User: The target is a flavodoxin family protein from Gammaproteobacteria, and the binder is a nanobody.
Target sequence: MVIFSTISGTTRKVAQRVAERIGDSKILDARTAMTLVPNHDIRYVLLFCPTYGDEEAEEDFETLLISYDWSALSGTAFAFCELGIYTGYEDFGHGLVDMVRQTLTHHGLRELVPPLSVDTVPITDWAMVDVWADLVSSRLAETA
Starting nanobody, numbered straight along the chain: EVQLVESGGGLVQAGGSLRLSCVASGIDIDFSQLAWYRQPPGNERDWVATILYSYIKYADSVKGRFTVSRDNAKNTLYLQMNSLEPEDTATYYCWDRYQRIWGQGTLVTVSS
All structures and outcomes here are computed, not measured: likely, but unverified. First swap: Q33F, in CDR1. What happens?

Reply: The modelled interface deteriorates sharply, so the starting design remains the current lead. Q33 only grazes the target's S117 and M128. With F33 the model can no longer place the nanobody with confidence, so there are no new contacts to read. A likely reason is that a bulky, nonpolar ring replaces a polar side chain beside the polar S117.

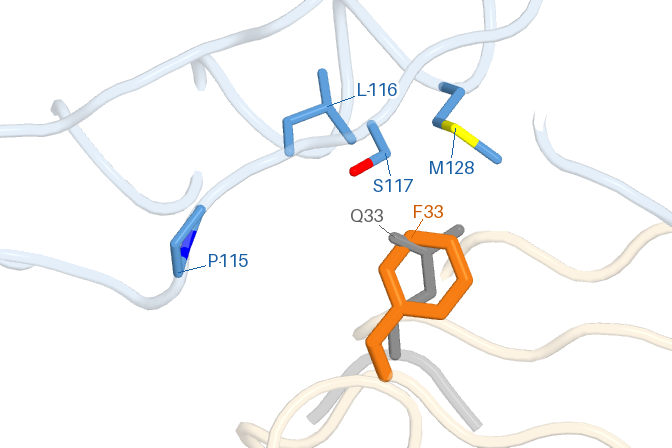
Close-up of Q33F, with the old side chain in gray, the new one in orange and the target's P115, L116, S117 and M128 in blue. Dashes in these pictures mark polar contacts in a single prediction; only those that persist from model to model count as bonds in the text.

User: On the same lead, try L52I + Y53E + Y98F. The first two are in CDR2, the third in CDR3.

Reply: The modelled interface deteriorates plainly, and the lead is unchanged. I52 keeps M128 but loses its light touches on the target's L116 and V131. E53 still lies against V131 and L135, where a charge probably suits the greasy surface poorly. F98 reaches more of the target than Y98 did, adding V97 and L116 to P115, and the binder's K57 gains a salt bridge with D119. The extra contacts don't rescue the design, and the three swaps can't be told apart.

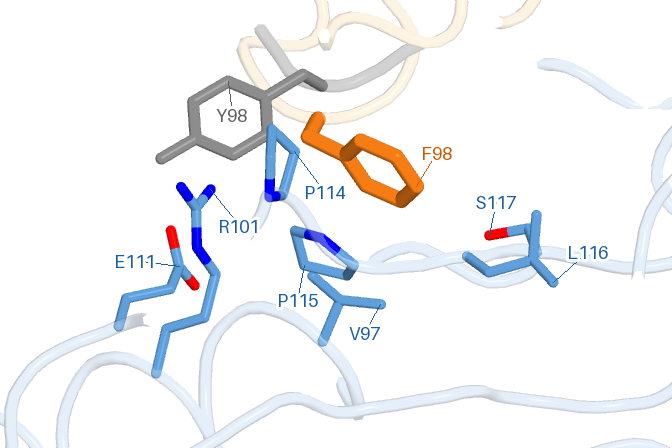
Close-up of Y98F, with the target's V97, R101, E111, P114, P115, L116 and S117.

User: Now Y55F alone, in CDR2. It removes a single hydroxyl.

Reply: That one costs a lot: the modelled interface deteriorates sharply, and the starting design still leads. Y55 hydrogen-bonds to the target's D125 and lies against D125, A127, M128 and V131. F55 keeps the ring but cannot make that side-chain hydrogen bond, and the model loses its confident placement. The missing hydroxyl is the likely cause, since nothing else changes.

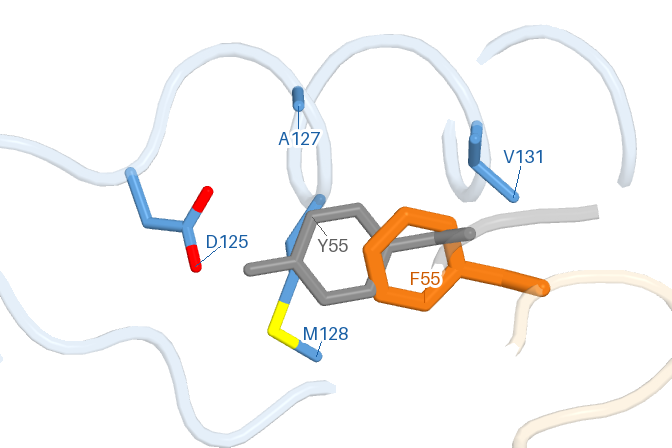
Close-up of Y55F, with the target's D125, A127, M128 and V131.

User: Next, three CDR3 swaps together: R97K + Y98F + R100E.

Reply: The modelled interface deteriorates plainly, so none of them is kept. R97 had a salt bridge with the target's E90, a hydrogen bond to the backbone of Y86 and contact with S117. K97 keeps only S117 and adds a hydrogen bond from its own backbone to H94. F98 again spreads over V97, P115 and L116. R100 had a salt bridge with D98, whereas E100 puts a like charge near it. That repulsion probably hurts, but the swaps aren't separated.

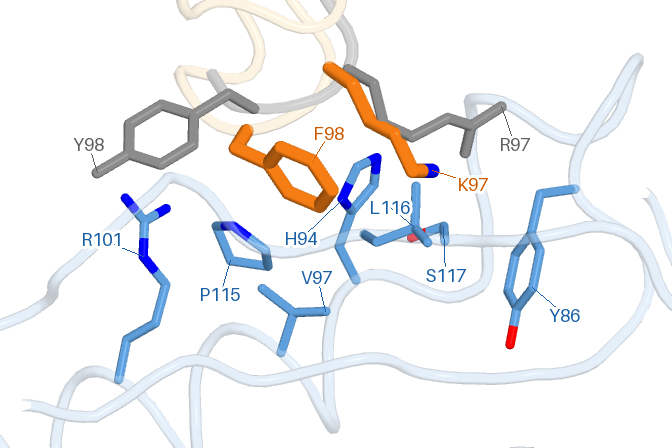
Close-up of R97K and Y98F, with the target's Y86, H94, V97, R101, P115, L116 and S117.

User: What does L52N do in CDR2?

Reply: Very little: the modelled interface holds about level, and the starting design stays in front. L52 lightly touches the target's L116, M128 and V131, while N52 hydrogen-bonds to the backbone of P115. Nearby, F31 and Q33 of the binder gain contacts, and Y53 loses V131. Polar gains and nonpolar losses seem roughly to cancel.

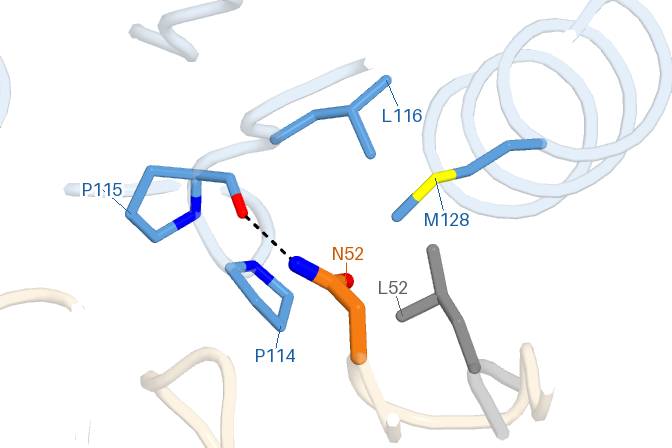
Close-up of L52N, with the target's P114, P115, L116 and M128.

User: And K57R, also in CDR2, which keeps the positive charge?

Reply: The modelled interface hardly changes, and the lead stays put. K57 sits loosely by the target's D125, while R57 forms salt bridges with both D119 and D125. The contacts don't explain why this brings no gain. One possibility is that these charges are exposed to water, where salt bridges tend to add little.

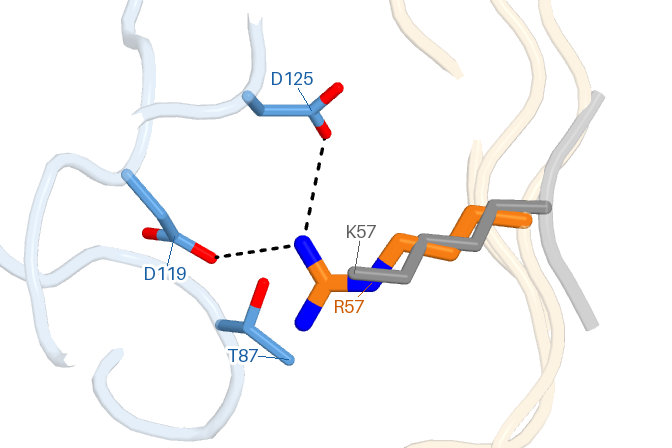
Close-up of K57R, with the target's T87, D119 and D125.

User: Then F31Y + Y55T + R100G, one swap in each CDR.

Reply: The modelled interface deteriorates sharply, and the starting design remains the lead. Before the change, F31 rests on the target's P114 and L135, Y55 holds D125 and its neighbors, and R100 pairs with D98. Afterwards no placement is confident, so none of the new side chains has contacts to report. T55 is too small to replace a tyrosine ring, which may matter, but this trial can't assign the blame.

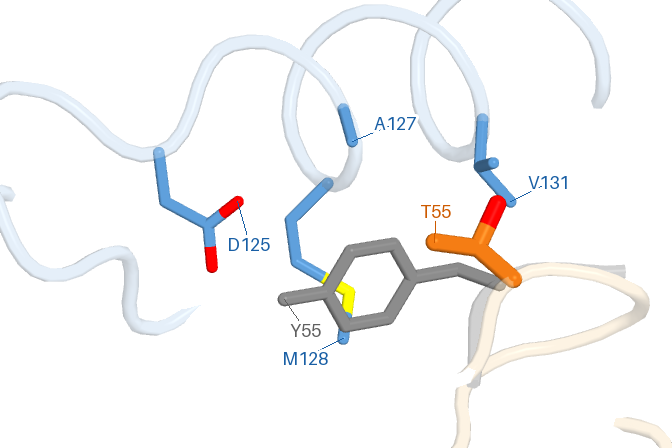
Close-up of Y55T, with the target's D125, A127, M128 and V131.

User: How about F31H + Q33R in CDR1, plus Y53H in CDR2?

Reply: The modelled interface comes out about even, so the lead doesn't move. H31 keeps the target's L135 but loses P114, and H53 likewise keeps L135 but loses V131. R33 gains a salt bridge with E90, a hydrogen bond to the backbone of S117 and contact with M128. Meanwhile the binder's Y37 trades its side-chain bond to E90 for others nearby, and W102 leaves E90. The new polar contacts probably offset the lost ones.

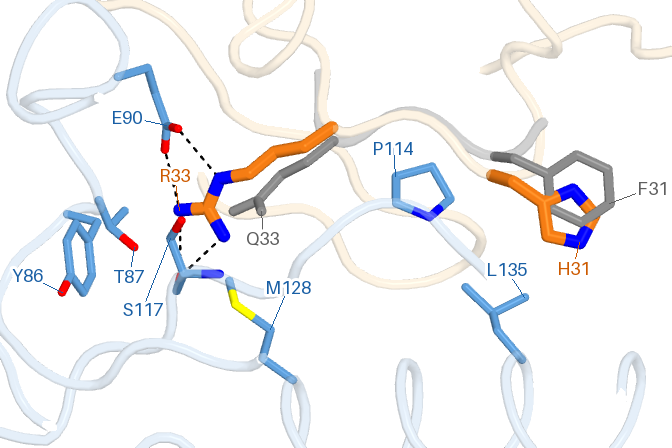
Close-up of F31H and Q33R, with the target's Y86, T87, E90, P114, S117, M128 and L135.

User: One swap in CDR2: S54P.

Reply: The modelled interface improves plainly, and S54P is carried forward as the current lead. S54 only brushes the target's V131, while P54 rests firmly on it. L52 now also reaches V131 and W132, and Q33 hydrogen-bonds to the backbone of S117, though Y53 lets go of V131 and L135. A nonpolar proline probably suits this nonpolar patch better than serine.

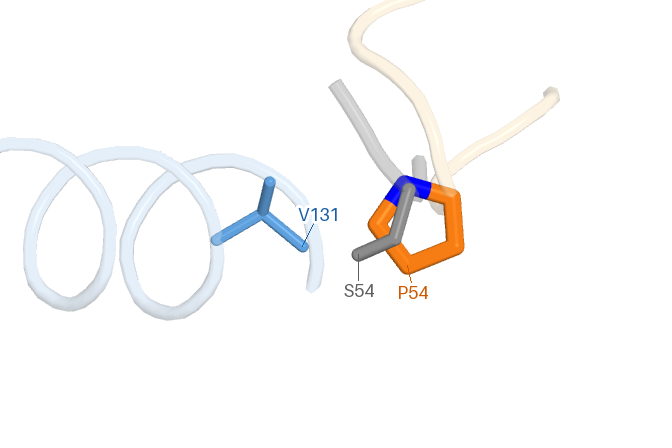
Close-up of S54P, with the target's V131.

User: With P54 in place, what does Y55W do?

Reply: The modelled interface deteriorates plainly, and the S54P design stays in the lead. W55 still covers the target's D125, A127, M128 and V131, but the hydrogen bond to D125 is gone. K57 picks up a salt bridge with D125, and L52 loses L135. A larger ring apparently doesn't make up for the tyrosine's hydroxyl.

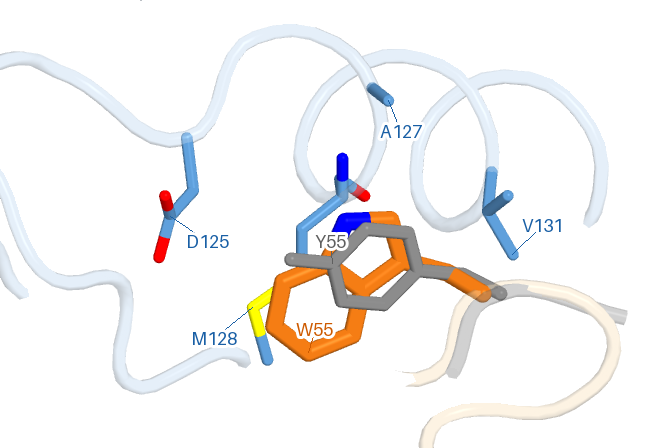
Close-up of Y55W, with the target's D125, A127, M128 and V131.

User: And Y55N, which is small and polar?

Reply: The modelled interface deteriorates sharply, leaving the lead as it was. The model finds no confident placement, so N55 has no contacts to compare with those of Y55. Asparagine can hydrogen-bond, but it has no ring to cover A127, M128 and V131, which is the likely weakness.

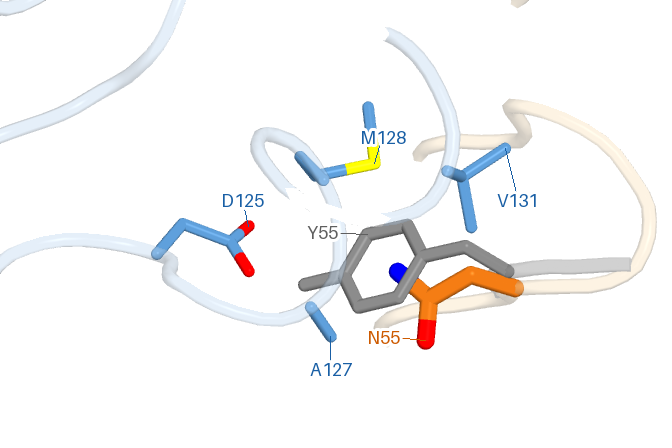
Close-up of Y55N, with the target's D125, A127, M128 and V131.

User: Now F31I + L52W + R97W, one in each CDR.

Reply: The modelled interface deteriorates sharply, and the S54P design still leads. In that lead, F31 touches the target's P114, L135 and R139, L52 lies among M128, V131, W132 and L135, and R97 pairs with E90. All of this is lost along with the confident placement. Two bulky tryptophans may simply not fit, but the trial doesn't show which swap is responsible.

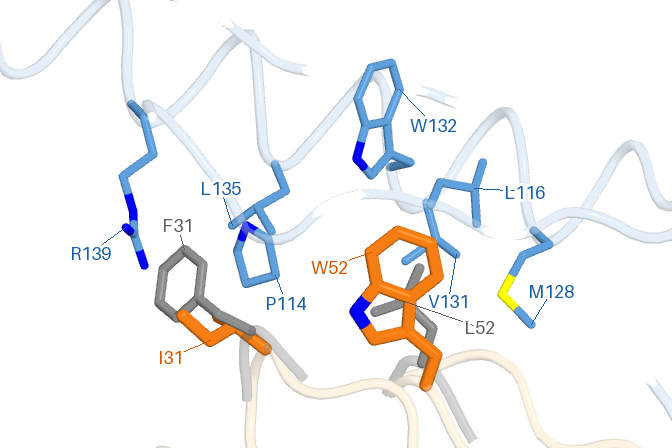
Close-up of F31I and L52W, with the target's P114, L116, M128, V131, W132, L135 and R139.

User: Back to position 55, with Y55D.

Reply: Here the modelled interface deteriorates sharply, so Y55 stays. D55 keeps contact with the target's A127 and M128, but it loses V131 and the hydrogen bond to D125. It also sets one negative charge beside another, and that repulsion is the likely reason. A new salt bridge from K57 to D125 doesn't make up for it.

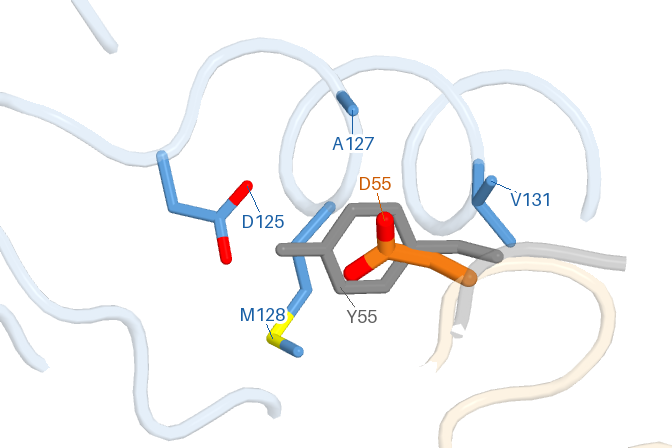
Close-up of Y55D, with the target's D125, A127, M128 and V131.

User: Next, F31I in CDR1 with R97Q + Q99N in CDR3.

Reply: The modelled interface improves plainly, and all three swaps join S54P in the current lead. I31 keeps the target's P114 and L135 but gives up R139. Q97 keeps S117 but loses Y86 and the salt bridge with E90. N99 makes slight contact with R101, where Q99 had no steady partner, while Q33 gains S117 and Y37 gains G88. The contacts don't clearly account for the gain, and no single swap can claim it.

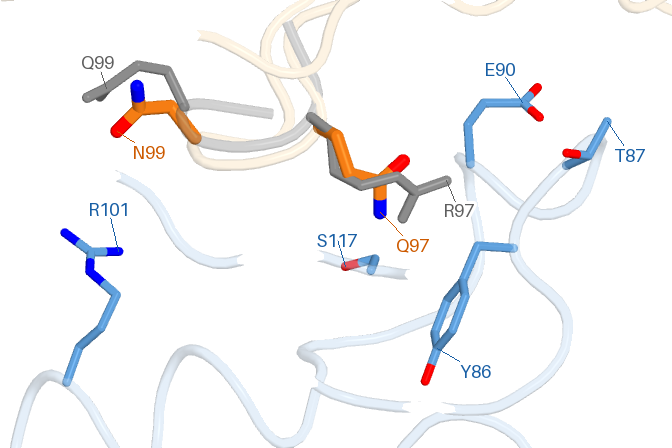
Close-up of R97Q and Q99N, with the target's Y86, T87, E90, R101 and S117.

User: On this new lead, Y55R?

Reply: The modelled interface deteriorates plainly, and the lead is kept. R55 forms a salt bridge with the target's D125 and still touches A127 and M128, but it loses V131. K57 adds a hydrogen bond to T87. The opposite charge suits D125, yet it probably can't replace the aromatic ring.

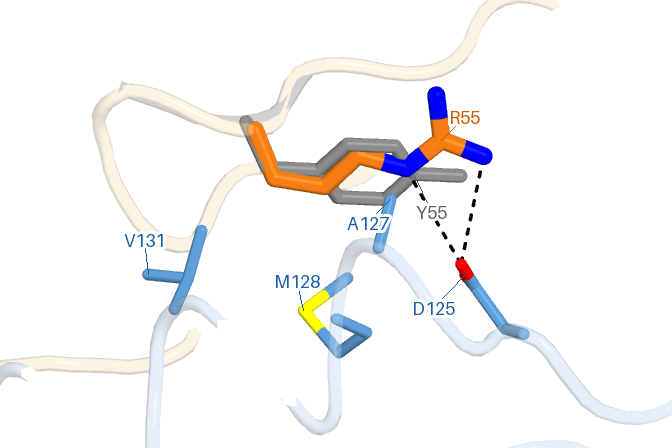
Close-up of Y55R, with the target's D125, A127, M128 and V131.

User: And Y98A in CDR3, which cuts a large side chain to a small one?

Reply: The modelled interface improves plainly, and Y98A is carried forward. In the previous lead, Y98 touches the target's V97, R101, E111, P114 and P115, with hydrogen bonds to R101 and E111. A98 keeps only P115, while N99 gains a hydrogen bond to R101. On contacts alone this looks like a loss, so the gain isn't explained. Perhaps the large ring was crowded there.

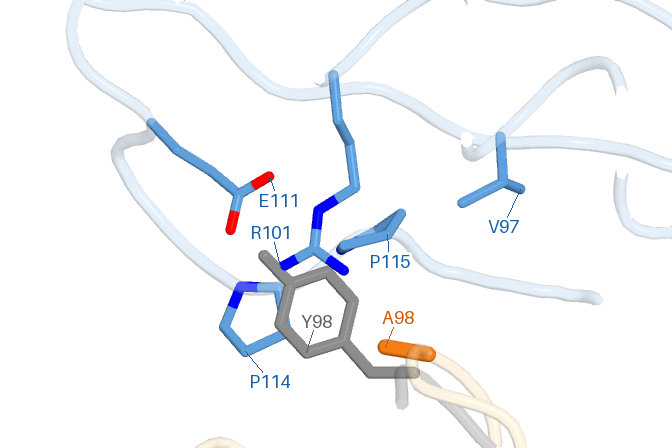
Close-up of Y98A, with the target's V97, R101, E111, P114 and P115.

User: Last, Q33E in CDR1 with Y53G + P54S in CDR2.

Reply: The modelled interface stays about level, so none of these is adopted. E33 keeps the hydrogen bond to the backbone of the target's S117 and shifts its contact to M128. G53 touches V131 as lightly as Y53 did, and S54 falls back to a light touch there too. Returning to serine costs little in this company, which tempers the case for P54 without isolating it.

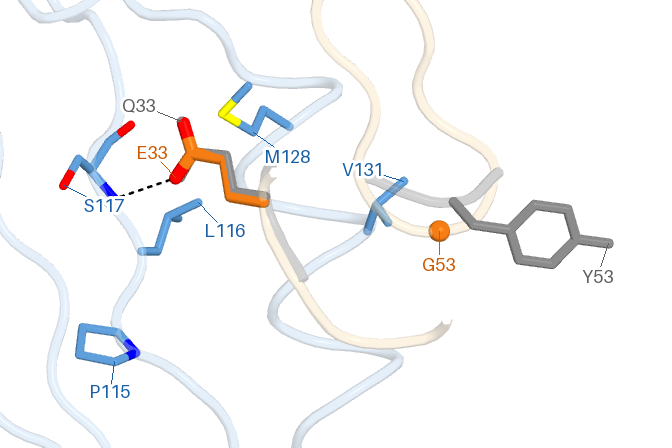
Close-up of Q33E and Y53G, with the target's P115, L116, S117, M128 and V131.

User: So which design finishes best?

Reply: The one carrying F31I, S54P, R97Q, Y98A and Q99N. Its modelled interface is far better than the starting design's, and its placement is confident.
Final nanobody: EVQLVESGGGLVQAGGSLRLSCVASGIDIDISQLAWYRQPPGNERDWVATILYPYIKYADSVKGRFTVSRDNAKNTLYLQMNSLEPEDTATYYCWDQANRIWGQGTLVTVSS

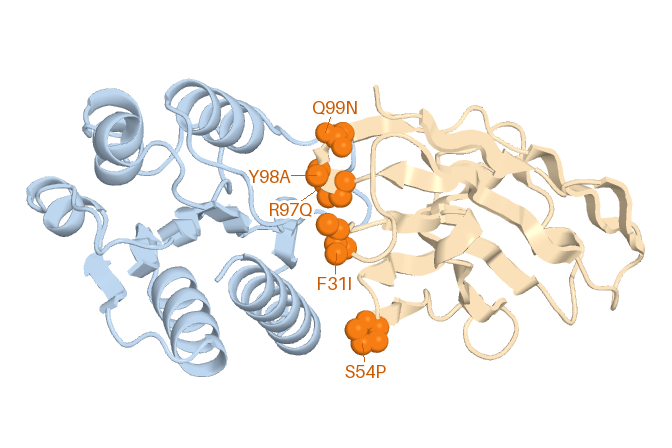
The whole final complex, target in pale blue and nanobody in pale orange, with the side chains that differ from the start as orange spheres.

User: What does this target want from a binder?

Reply: Above all, the predictions favor a tyrosine at position 55. It needs both its ring, against the target's A127, M128 and V131, and its hydroxyl, for D125. F, W, N, D and R each lack one or both, and each does worse alone.

Around it, the predictions favor nonpolar side chains facing the target's helix: L52 and P54 near V131, and I31 against P114 and L135. N52 is tolerated, though, and I31 appears in both a better and a far worse combination. Position 53 looks forgiving of H or G, while E53 appears only in a weaker combination.

Position 33 should stay polar, to bond with the backbone of S117. Q works, R and E hold level in combinations, and F alone is strongly disfavored.

In CDR3, a small A98 against P115 is favored over a large ring. Q97 and N99 came in together with I31, so their separate worth is unknown. R100 is best left alone, since E and G appear only in losing combinations.

Things to avoid are a negative charge near D125 or D98, and trusting a longer contact list by itself: R57 adds salt bridges for no predicted gain, and A98 improves the design with fewer contacts.